The target is the flagellar biosynthesis regulator FlbT from Pseudomonadota: MPLKIILKPHEKIFLAGAVIENGSTRASFTVLNDAAILREKDILTEAKADTPCKLAYFLVQLMYMDGENAAGYQERFAVLAREIAAADPNTAELLNEIAQMVLQQKYYPALRLANQLIAYEKGLTEHGKESS

The starting binder is a nanobody of 122 residues: QVQLVESGGGLVQAGASLRLSCAASGSTFGVIIYRMGWYRQAPGKQRELVAAIAVYVGSTNYADSVKGRFTISRDRAKNMVYLQMNSLKPEDTAVYYCNFKLFSGGRFGESWGQGTQVTVSS

This is the structural model for those sequences.
């Protein structure tokens, strides 16, 4: 199914291996075939992947963006996921769901779930500050 | 509790090399060490980041003042981090601290070493 994309001025998007930055005006185009697409708000830079759950998201993002090397990223993700679940068992159910999506090569749905994992992690840091 | 022990500091002449090592000890069950780094503090100055490495992805970050001269590396299996310091300058004189960022028991934390002195004479 064709996908219509609308970009704000200066918005970045990953499209089929390229990172594109829009110009100074709103743009619209349609992607006519299946391609890997990530909007700027969903792109996590390596420098910002500075917590365990953000690292997990980043590895899934690499599987999606760099499918030719996905097996290596998947192996690293599996190790990290097991370690996160051991460090915080409350993450285990969500991590299992993410892992199942990764095994099915459903990387964009996996990223959506990994965003929930990051949101959970953010709550841990906010509670830690208030409790101590 | 993850405890850090630095080694490899000393007194050297300008242009020389040193290799710092930092080992984690204690229980690591249920502990994620996800970032390892080296910081330094000269007398009268603030502690500054020298180099850091993202443990699982391997990416590195260096202070501008050490780029091209210092190299950070790690051995994830042994929970060790290293700093190879080449072409040392007197301005590199400082106490060097290793730092690990941790996640355990549903909480974020970090560990610091006690520091190792590096002195570079002109």
């Amino acid at each position: 199914m064709p996908l219509k994309i609308i970009l704000k001025p200066h918005e970045k998007i990953f499209l089929a291996g390229a990172v594109i930055e829009n110009g100074s005006t709103r743009a619209s185009f349609t992607v006519l075939n299946d391609a890997a697409i990530l909007r700027e708000k969903d792109i996590l830079t390596e420098a910002k992947a500075d917590t365990p759950c953000k690292l997990a998201y980043f590895l899934v993002q690499l599987m999606y963006m760099d499918g030719e090397n996905a097996a290596g990223y998947q192996e690293r993700f599996a190790v990290l996921a097991r370690e996160i679940a051991a460090a915080d068992p409350n993450t285990a159910e969500l991590l299992n769901e993410i892992a199942q999506m990764v095994l099915q090569q459903k990387y964009y749905p996996a990223l959506r779930l990994a965003n929930q994992l990051i949101a959970y992690e953010k709550g841990l840091t906010e509670h830690g500050k208030e409790s101590s | 509790q993850v405890q850090l022990v630095e080694s490899g500091g000393g007194l050297v002449q300008a242009g020389a090399s040193l290799r710092l090592s930092c080992a984690a000890s204690g229980s690591t069950f249920g502990v994620i060490i996800y970032r390892m780094g080296w910081y330094r503090q000269a007398p009268g100055k603030q502690r500054e980041l020298v180099a850091a490495i993202a443990v699982y992805v391997g990416s590195t970050n260096y202070a501008d003042s050490v780029k091209g001269r210092f190299t950070i590396s790690r051995d994830r299996a042994k929970n060790m981090v290293y700093l190879q310091m080449n072409s040392l300058k007197p301005e590199d004189t400082a106490v060097y601290y290793c730092n690990f960022k941790l996640f355990s028991g549903g909480r974020f934390g970090e560990s610091w070493g006690q520091g190792t002195q590096v002195t570079v004479s002109s």

The site on FlbT is mostly helical. Its helices supply nonpolar residues (Pro52, Leu55, Phe58, Leu59, Leu80, Ile84, Ala86, Ala87 and Leu124) and charged or polar ones (Glu46, Arg76, Glu83, Glu121 and Thr125), while loops add Ala49, Asp50, Thr51 and Asp88. Residues are numbered sequentially along each chain, with no antibody numbering scheme. All structures and binding outcomes here are computed predictions, not measurements.

## Trial 1: positions 32 and 56

Is tyrosine in place of the binder's Ile32, together with glutamate in place of Tyr56, favourable or unfavourable for binding?

The pair is predicted to be unfavourable. These positions lie in the first and second binding loops, CDR1 and CDR2. Neither the starting design nor the variant can be placed reliably on FlbT, so contacts cannot explain the result.

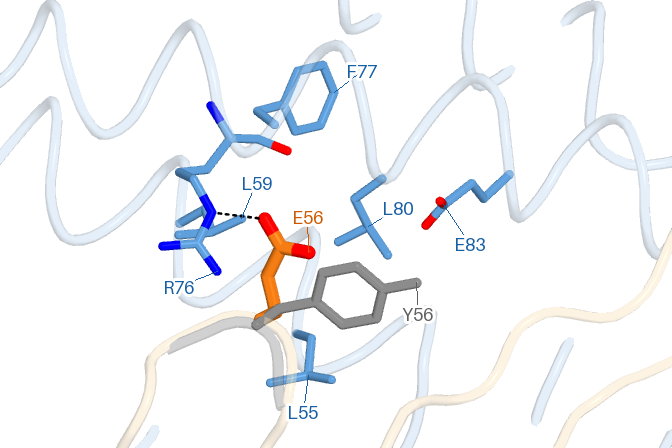
Glutamate in place of Tyr56, with the old side chain gray, the new one orange, and target residues including Leu55, Arg76 and Glu83 blue. The close-ups each come from a single predicted structure, whose polar contacts are dashed; some don't hold up in repeat predictions, and the text doesn't count them.

## Trial 2: position 34

Would you rate glutamine in place of Tyr34, in CDR1, as positive, negative or null for affinity?

Negative, according to the prediction. An aromatic ring gives way to a flexible polar side chain, but there is no dependable model of either complex to show why that matters. The starting design stays.

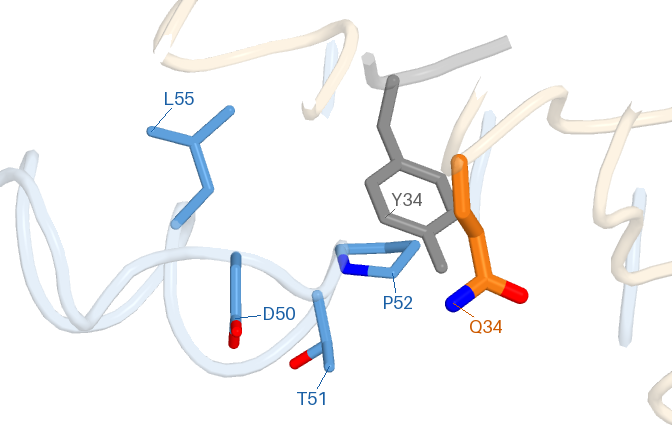
Glutamine in place of Tyr34, with target residues Asp50, Thr51, Pro52 and Leu55.

## Trial 3: positions 106 and 108

Can a variant with leucine in place of Gly106 and tryptophan in place of Phe108 out-bind the starting design?

No, it is predicted to fall short. Both substitutions add bulk to the third binding loop, CDR3. The binder's placement remains uncertain, and neither change can be blamed individually.

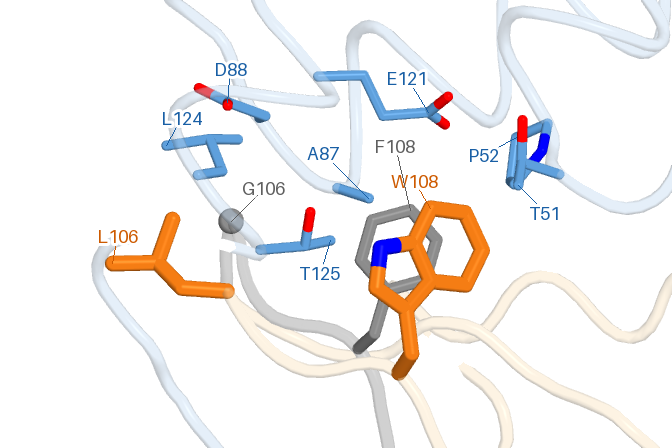
Leucine in place of Gly106 and tryptophan in place of Phe108, with target residues including Pro52, Ala87 and Leu124.

## Trial 4: position 32

Is leucine in place of Ile32 favourable or unfavourable for binding?

Favourable, by a large predicted margin. The binder now takes up a well-defined position, with Leu32 of CDR1 resting against the target's Pro52, Leu80 and Ile84. Leucine and isoleucine are equal in size and both hydrophobic, but leucine branches farther from the backbone, so shape is probably what suits this nonpolar patch. The variant becomes the best design so far.

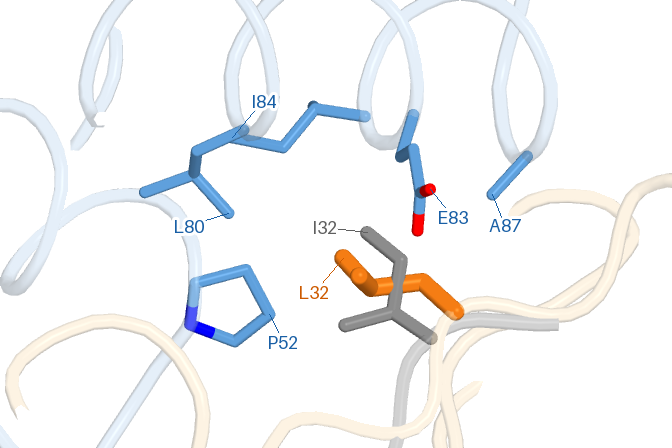
Leucine in place of Ile32, with target residues including Pro52, Leu80 and Ile84.

## Trial 5: position 54

Is isoleucine in place of Ala54, in CDR2, positive, negative or null for affinity?

Positive, as modelled. Alanine only grazes the target's Leu55, whereas isoleucine packs against it. The binder's Val57 loses its own contact with Leu55, but the larger hydrophobic side chain at 54 seems to more than compensate. Ile54 is carried forward with Leu32.

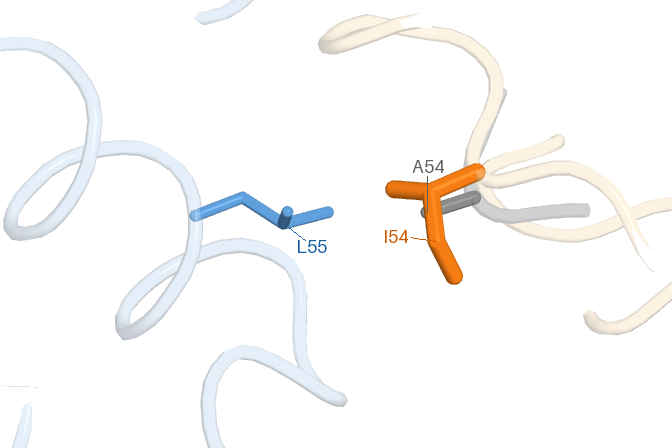
Isoleucine in place of Ala54, with target residue Leu55.

## Trial 6: position 106

Can the variant with tyrosine in place of Gly106 out-bind the best design so far?

No, its predicted binding falls far short. Gly106 in CDR3 forms a backbone-to-backbone hydrogen bond with the target's Ala87. Tyrosine loses that bond and lies against the target's Asp88 and Pro89 instead. A side chain here may prevent the close approach of the two backbones, and glycine is retained.

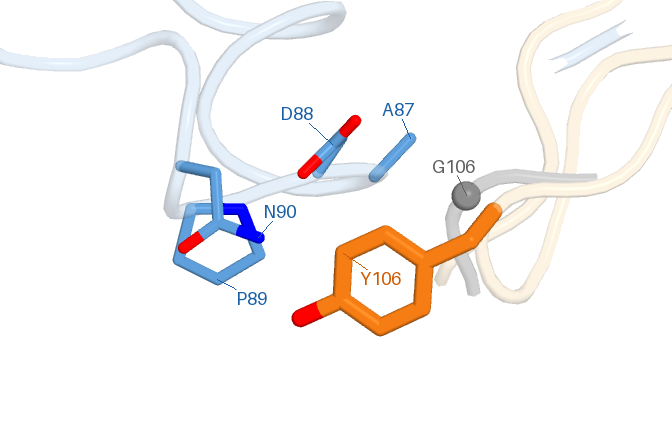
Tyrosine in place of Gly106, with target residues Ala87, Asp88, Pro89 and Asn90.

## Trial 7: position 56

Does aspartate in place of Tyr56 favour or disfavour binding?

It is predicted to disfavour it. Tyr56 lies against the target's Val79, Leu80 and Glu83 and hydrogen bonds to Glu83. Aspartate keeps the Leu80 contact and gains a backbone hydrogen bond to the target's Arg76, but puts its negative charge near Glu83. Repulsion and lost packing plausibly outweigh the new contacts elsewhere, of binder Tyr34 with target Asp50 and binder Val57 with target Leu55. The substitution is dropped.

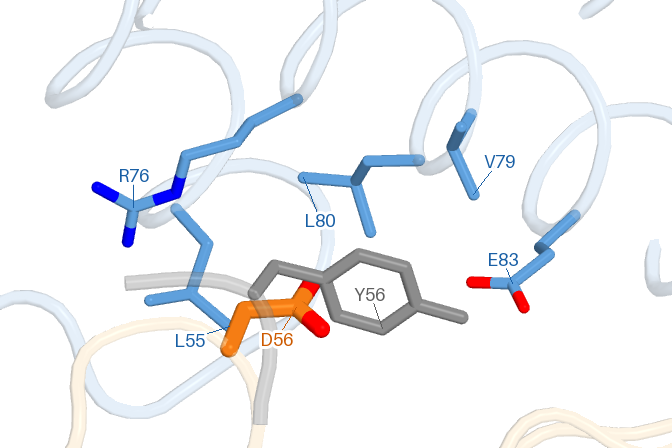
Aspartate in place of Tyr56, with target residues including Arg76, Leu80 and Glu83.

## Trial 8: positions 34 and 108

How would you rate phenylalanine in place of Tyr34 plus isoleucine in place of Phe108 for affinity: positive, negative or null?

The computed effect is negative, and neither is kept. Phe34 touches the same target residues as tyrosine: Thr51, Pro52 and Leu55. Ile108 holds on to the target's Thr51 and Pro52 but no longer reaches Glu121 or Thr125, and binder Phe103 loses contact with target Leu124. This points to the smaller side chain at 108, although the two substitutions are not tested separately.

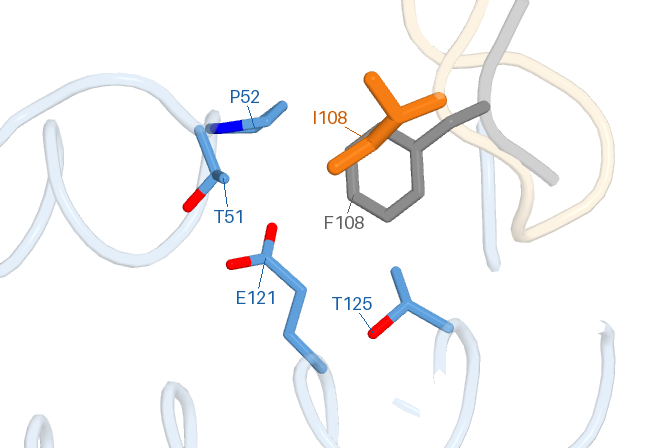
Isoleucine in place of Phe108, with target residues Thr51, Pro52, Glu121 and Thr125.

## Trial 9: positions 56 and 57

Can a variant with glutamate in place of Tyr56 and isoleucine in place of Val57 out-bind the best design so far?

Yes, it is predicted to, and both CDR2 substitutions are carried forward. Glu56 gives up tyrosine's contacts with the target's Val79, Leu80 and Glu83, lies along Leu55 and Leu59, and forms a salt bridge and a backbone hydrogen bond with Arg76. Where Val57 touches target Phe58 and has a backbone hydrogen bond to Arg76, Ile57 packs against the target's Glu46, Leu55 and Phe58. Binder Tyr34 and Ile54 gain contact with target Asp50, while binder Ser59 loses its hydrogen bond to target Glu46.

Glutamate's extra length may allow a charge pairing that aspartate misses. Still, neither substitution earns the credit alone, and Glu56 is also part of the losing pair in trial 1, so its value may depend on the surrounding sequence.

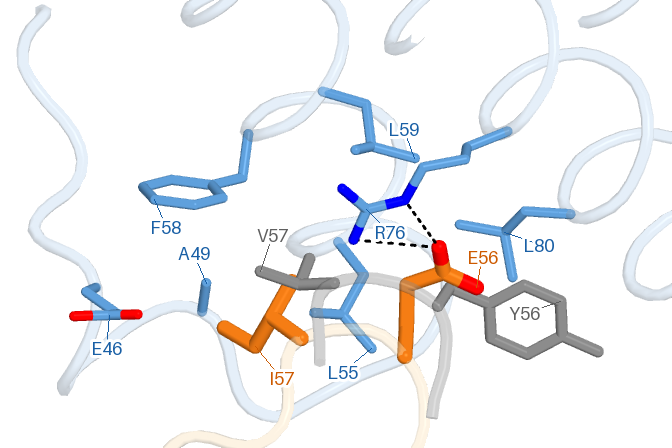
Glutamate in place of Tyr56 and isoleucine in place of Val57, with target residues including Glu46, Leu55, Phe58 and Arg76.

## Trial 10: position 108

Is arginine in place of Phe108 favourable or unfavourable for binding?

Strongly unfavourable, the prediction says. In the best design so far, the ring sits against the target's Pro52, Glu121, Leu124 and Thr125. With arginine, the binder has no reliable placement. Despite the nearby acidic Glu121, this patch seems to prefer a phenyl ring to a positive charge, and Phe108 stays.

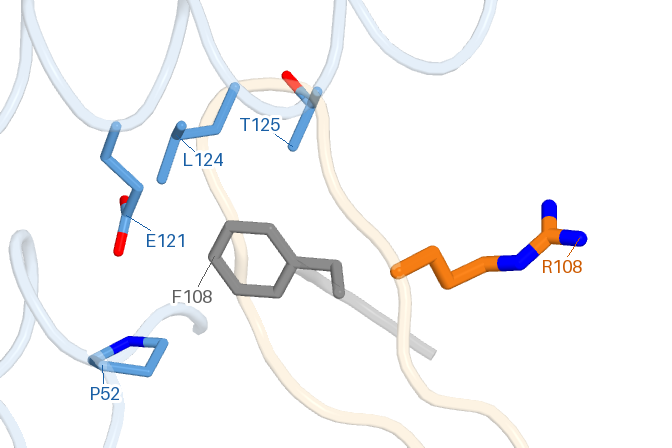
Arginine in place of Phe108, overlaid on the earlier design's pose, with target residues Pro52, Glu121, Leu124 and Thr125.

## Trial 11: positions 59 and 108

Is arginine in place of both Ser59 and Phe108 positive, negative or null for affinity?

Strongly negative, as computed, so the pair is discarded. Ser59 in CDR2 touches the target's Glu46, but the variant's complex is too uncertain to show whether arginine pairs with it. Because Arg108 alone causes a large setback, this says little about Arg59.

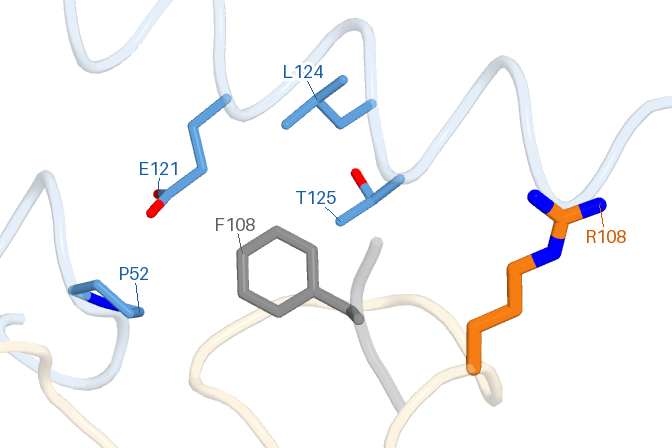
Arginine in place of Phe108 in the double variant, superimposed on the earlier pose, with target residues Pro52, Glu121, Leu124 and Thr125.

## Trial 12: position 106

With serine in place of Gly106, can the nanobody out-bind the best design so far?

No, it is expected to fall far short. Glycine's backbone bond to target Ala87 gives way to a complex with no settled arrangement. Since even a small side chain fares badly, the loop probably needs glycine's compactness or its unusual range of backbone angles.

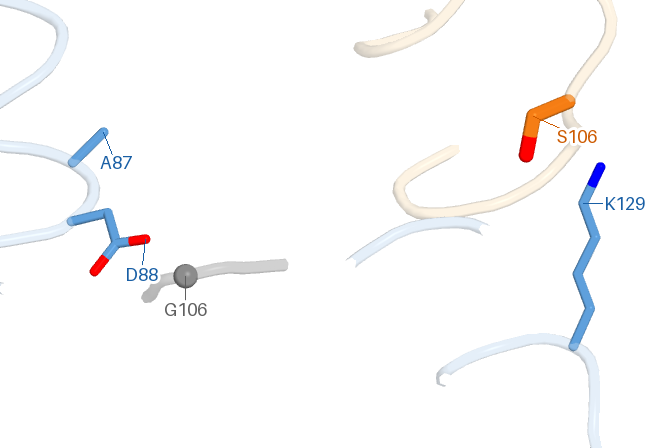
Serine in place of Gly106, overlaid on the earlier pose, with target residues Ala87, Asp88 and Lys129.

## Trial 13: position 105

Does leucine in place of Gly105 help or hinder binding?

It greatly hinders predicted binding. Like its CDR3 neighbour, Gly105 hydrogen bonds to the backbone of target Ala87, and the leucine variant cannot be positioned with confidence. Added bulk may distort this stretch of the loop. Both glycines stay.

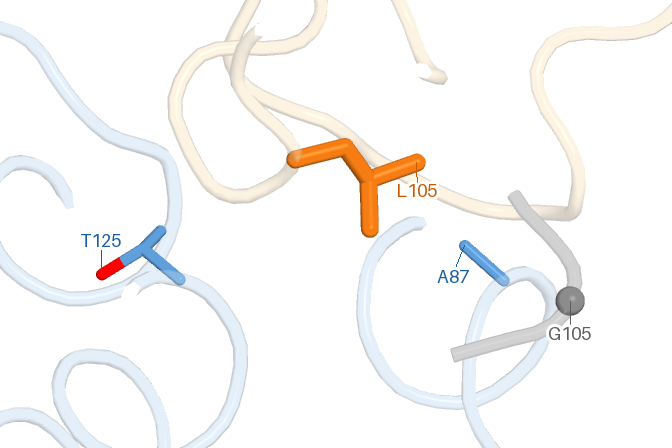
Leucine in place of Gly105, superimposed on the earlier pose, with target residues Ala87 and Thr125.

## Trial 14: position 104

Would you rate histidine in place of Ser104 as positive, negative or null for affinity?

Null, most likely, as predicted binding is about the same. Either residue only brushes the target's Ala87, suggesting that this CDR3 side chain contributes little to the interface. Serine is retained.

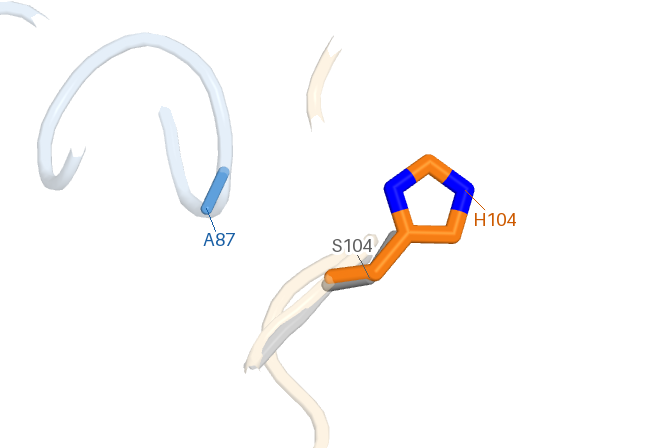
Histidine in place of Ser104, with target residue Ala87.

## Trial 15: position 103

Can the variant with isoleucine in place of Phe103 out-bind the best design so far?

No, it falls far behind in the prediction. Phe103 in CDR3 spans the target's Pro52, Ala87, Asp88 and Leu124, whereas the isoleucine variant finds no clear placement. Hydrophobicity alone seems insufficient without the ring's reach and flat shape, and Phe103 stays.

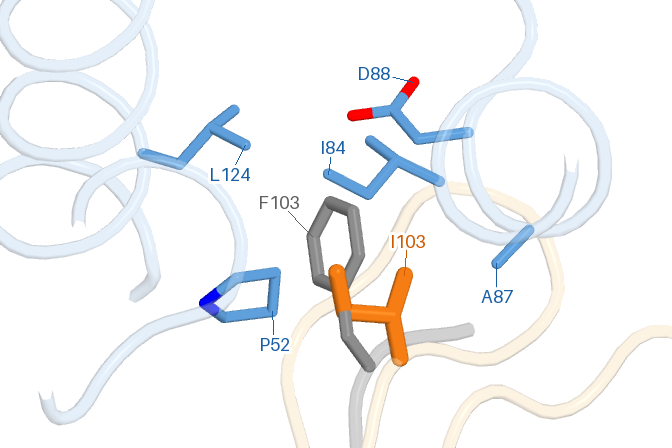
Isoleucine in place of Phe103, overlaid on the earlier pose, with target residues including Pro52, Ala87, Asp88 and Leu124.

## What FlbT wants from a binder

The best design overall carries Leu32, Ile54, Glu56 and Ile57, and is predicted to bind far better than the start, through a confidently modelled interface: QVQLVESGGGLVQAGASLRLSCAASGSTFGVLIYRMGWYRQAPGKQRELVAAIIVEIGSTNYADSVKGRFTISRDRAKNMVYLQMNSLKPEDTAVYYCNFKLFSGGRFGESWGQGTQVTVSS

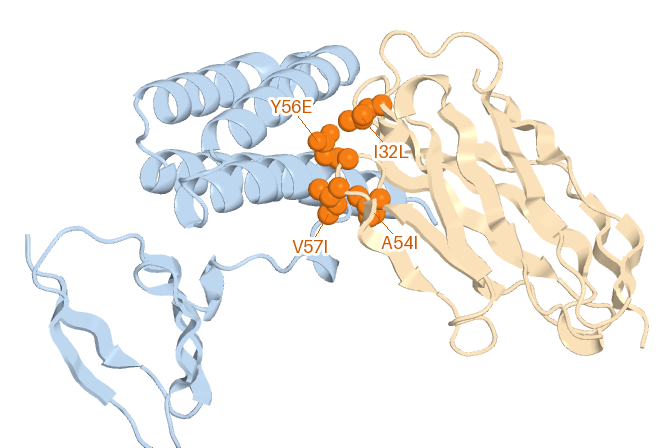
The whole final complex, with FlbT pale blue, the binder pale orange, and side chains that differ from the start as orange spheres.

The predictions favour a binder that covers the target's nonpolar surface around Pro52 and Leu55 with well-fitted side chains. In CDR1, that means leucine at 32, with Tyr34 retained nearby. In CDR2, they favour isoleucine over alanine at 54, and the combination of Glu56, paired with target Arg76, and hydrophobic Ile57. In CDR3, they favour phenylalanines at 103 and 108 against target Pro52 and Leu124, and glycines at 105 and 106 for backbone bonds to target Ala87. Binder position 104 tolerates either serine or histidine.

The same predictions argue against giving either glycine a side chain, exchanging the CDR3 rings for branched or charged residues, or placing a short acidic side chain at 56, where it sits near the target's Glu83.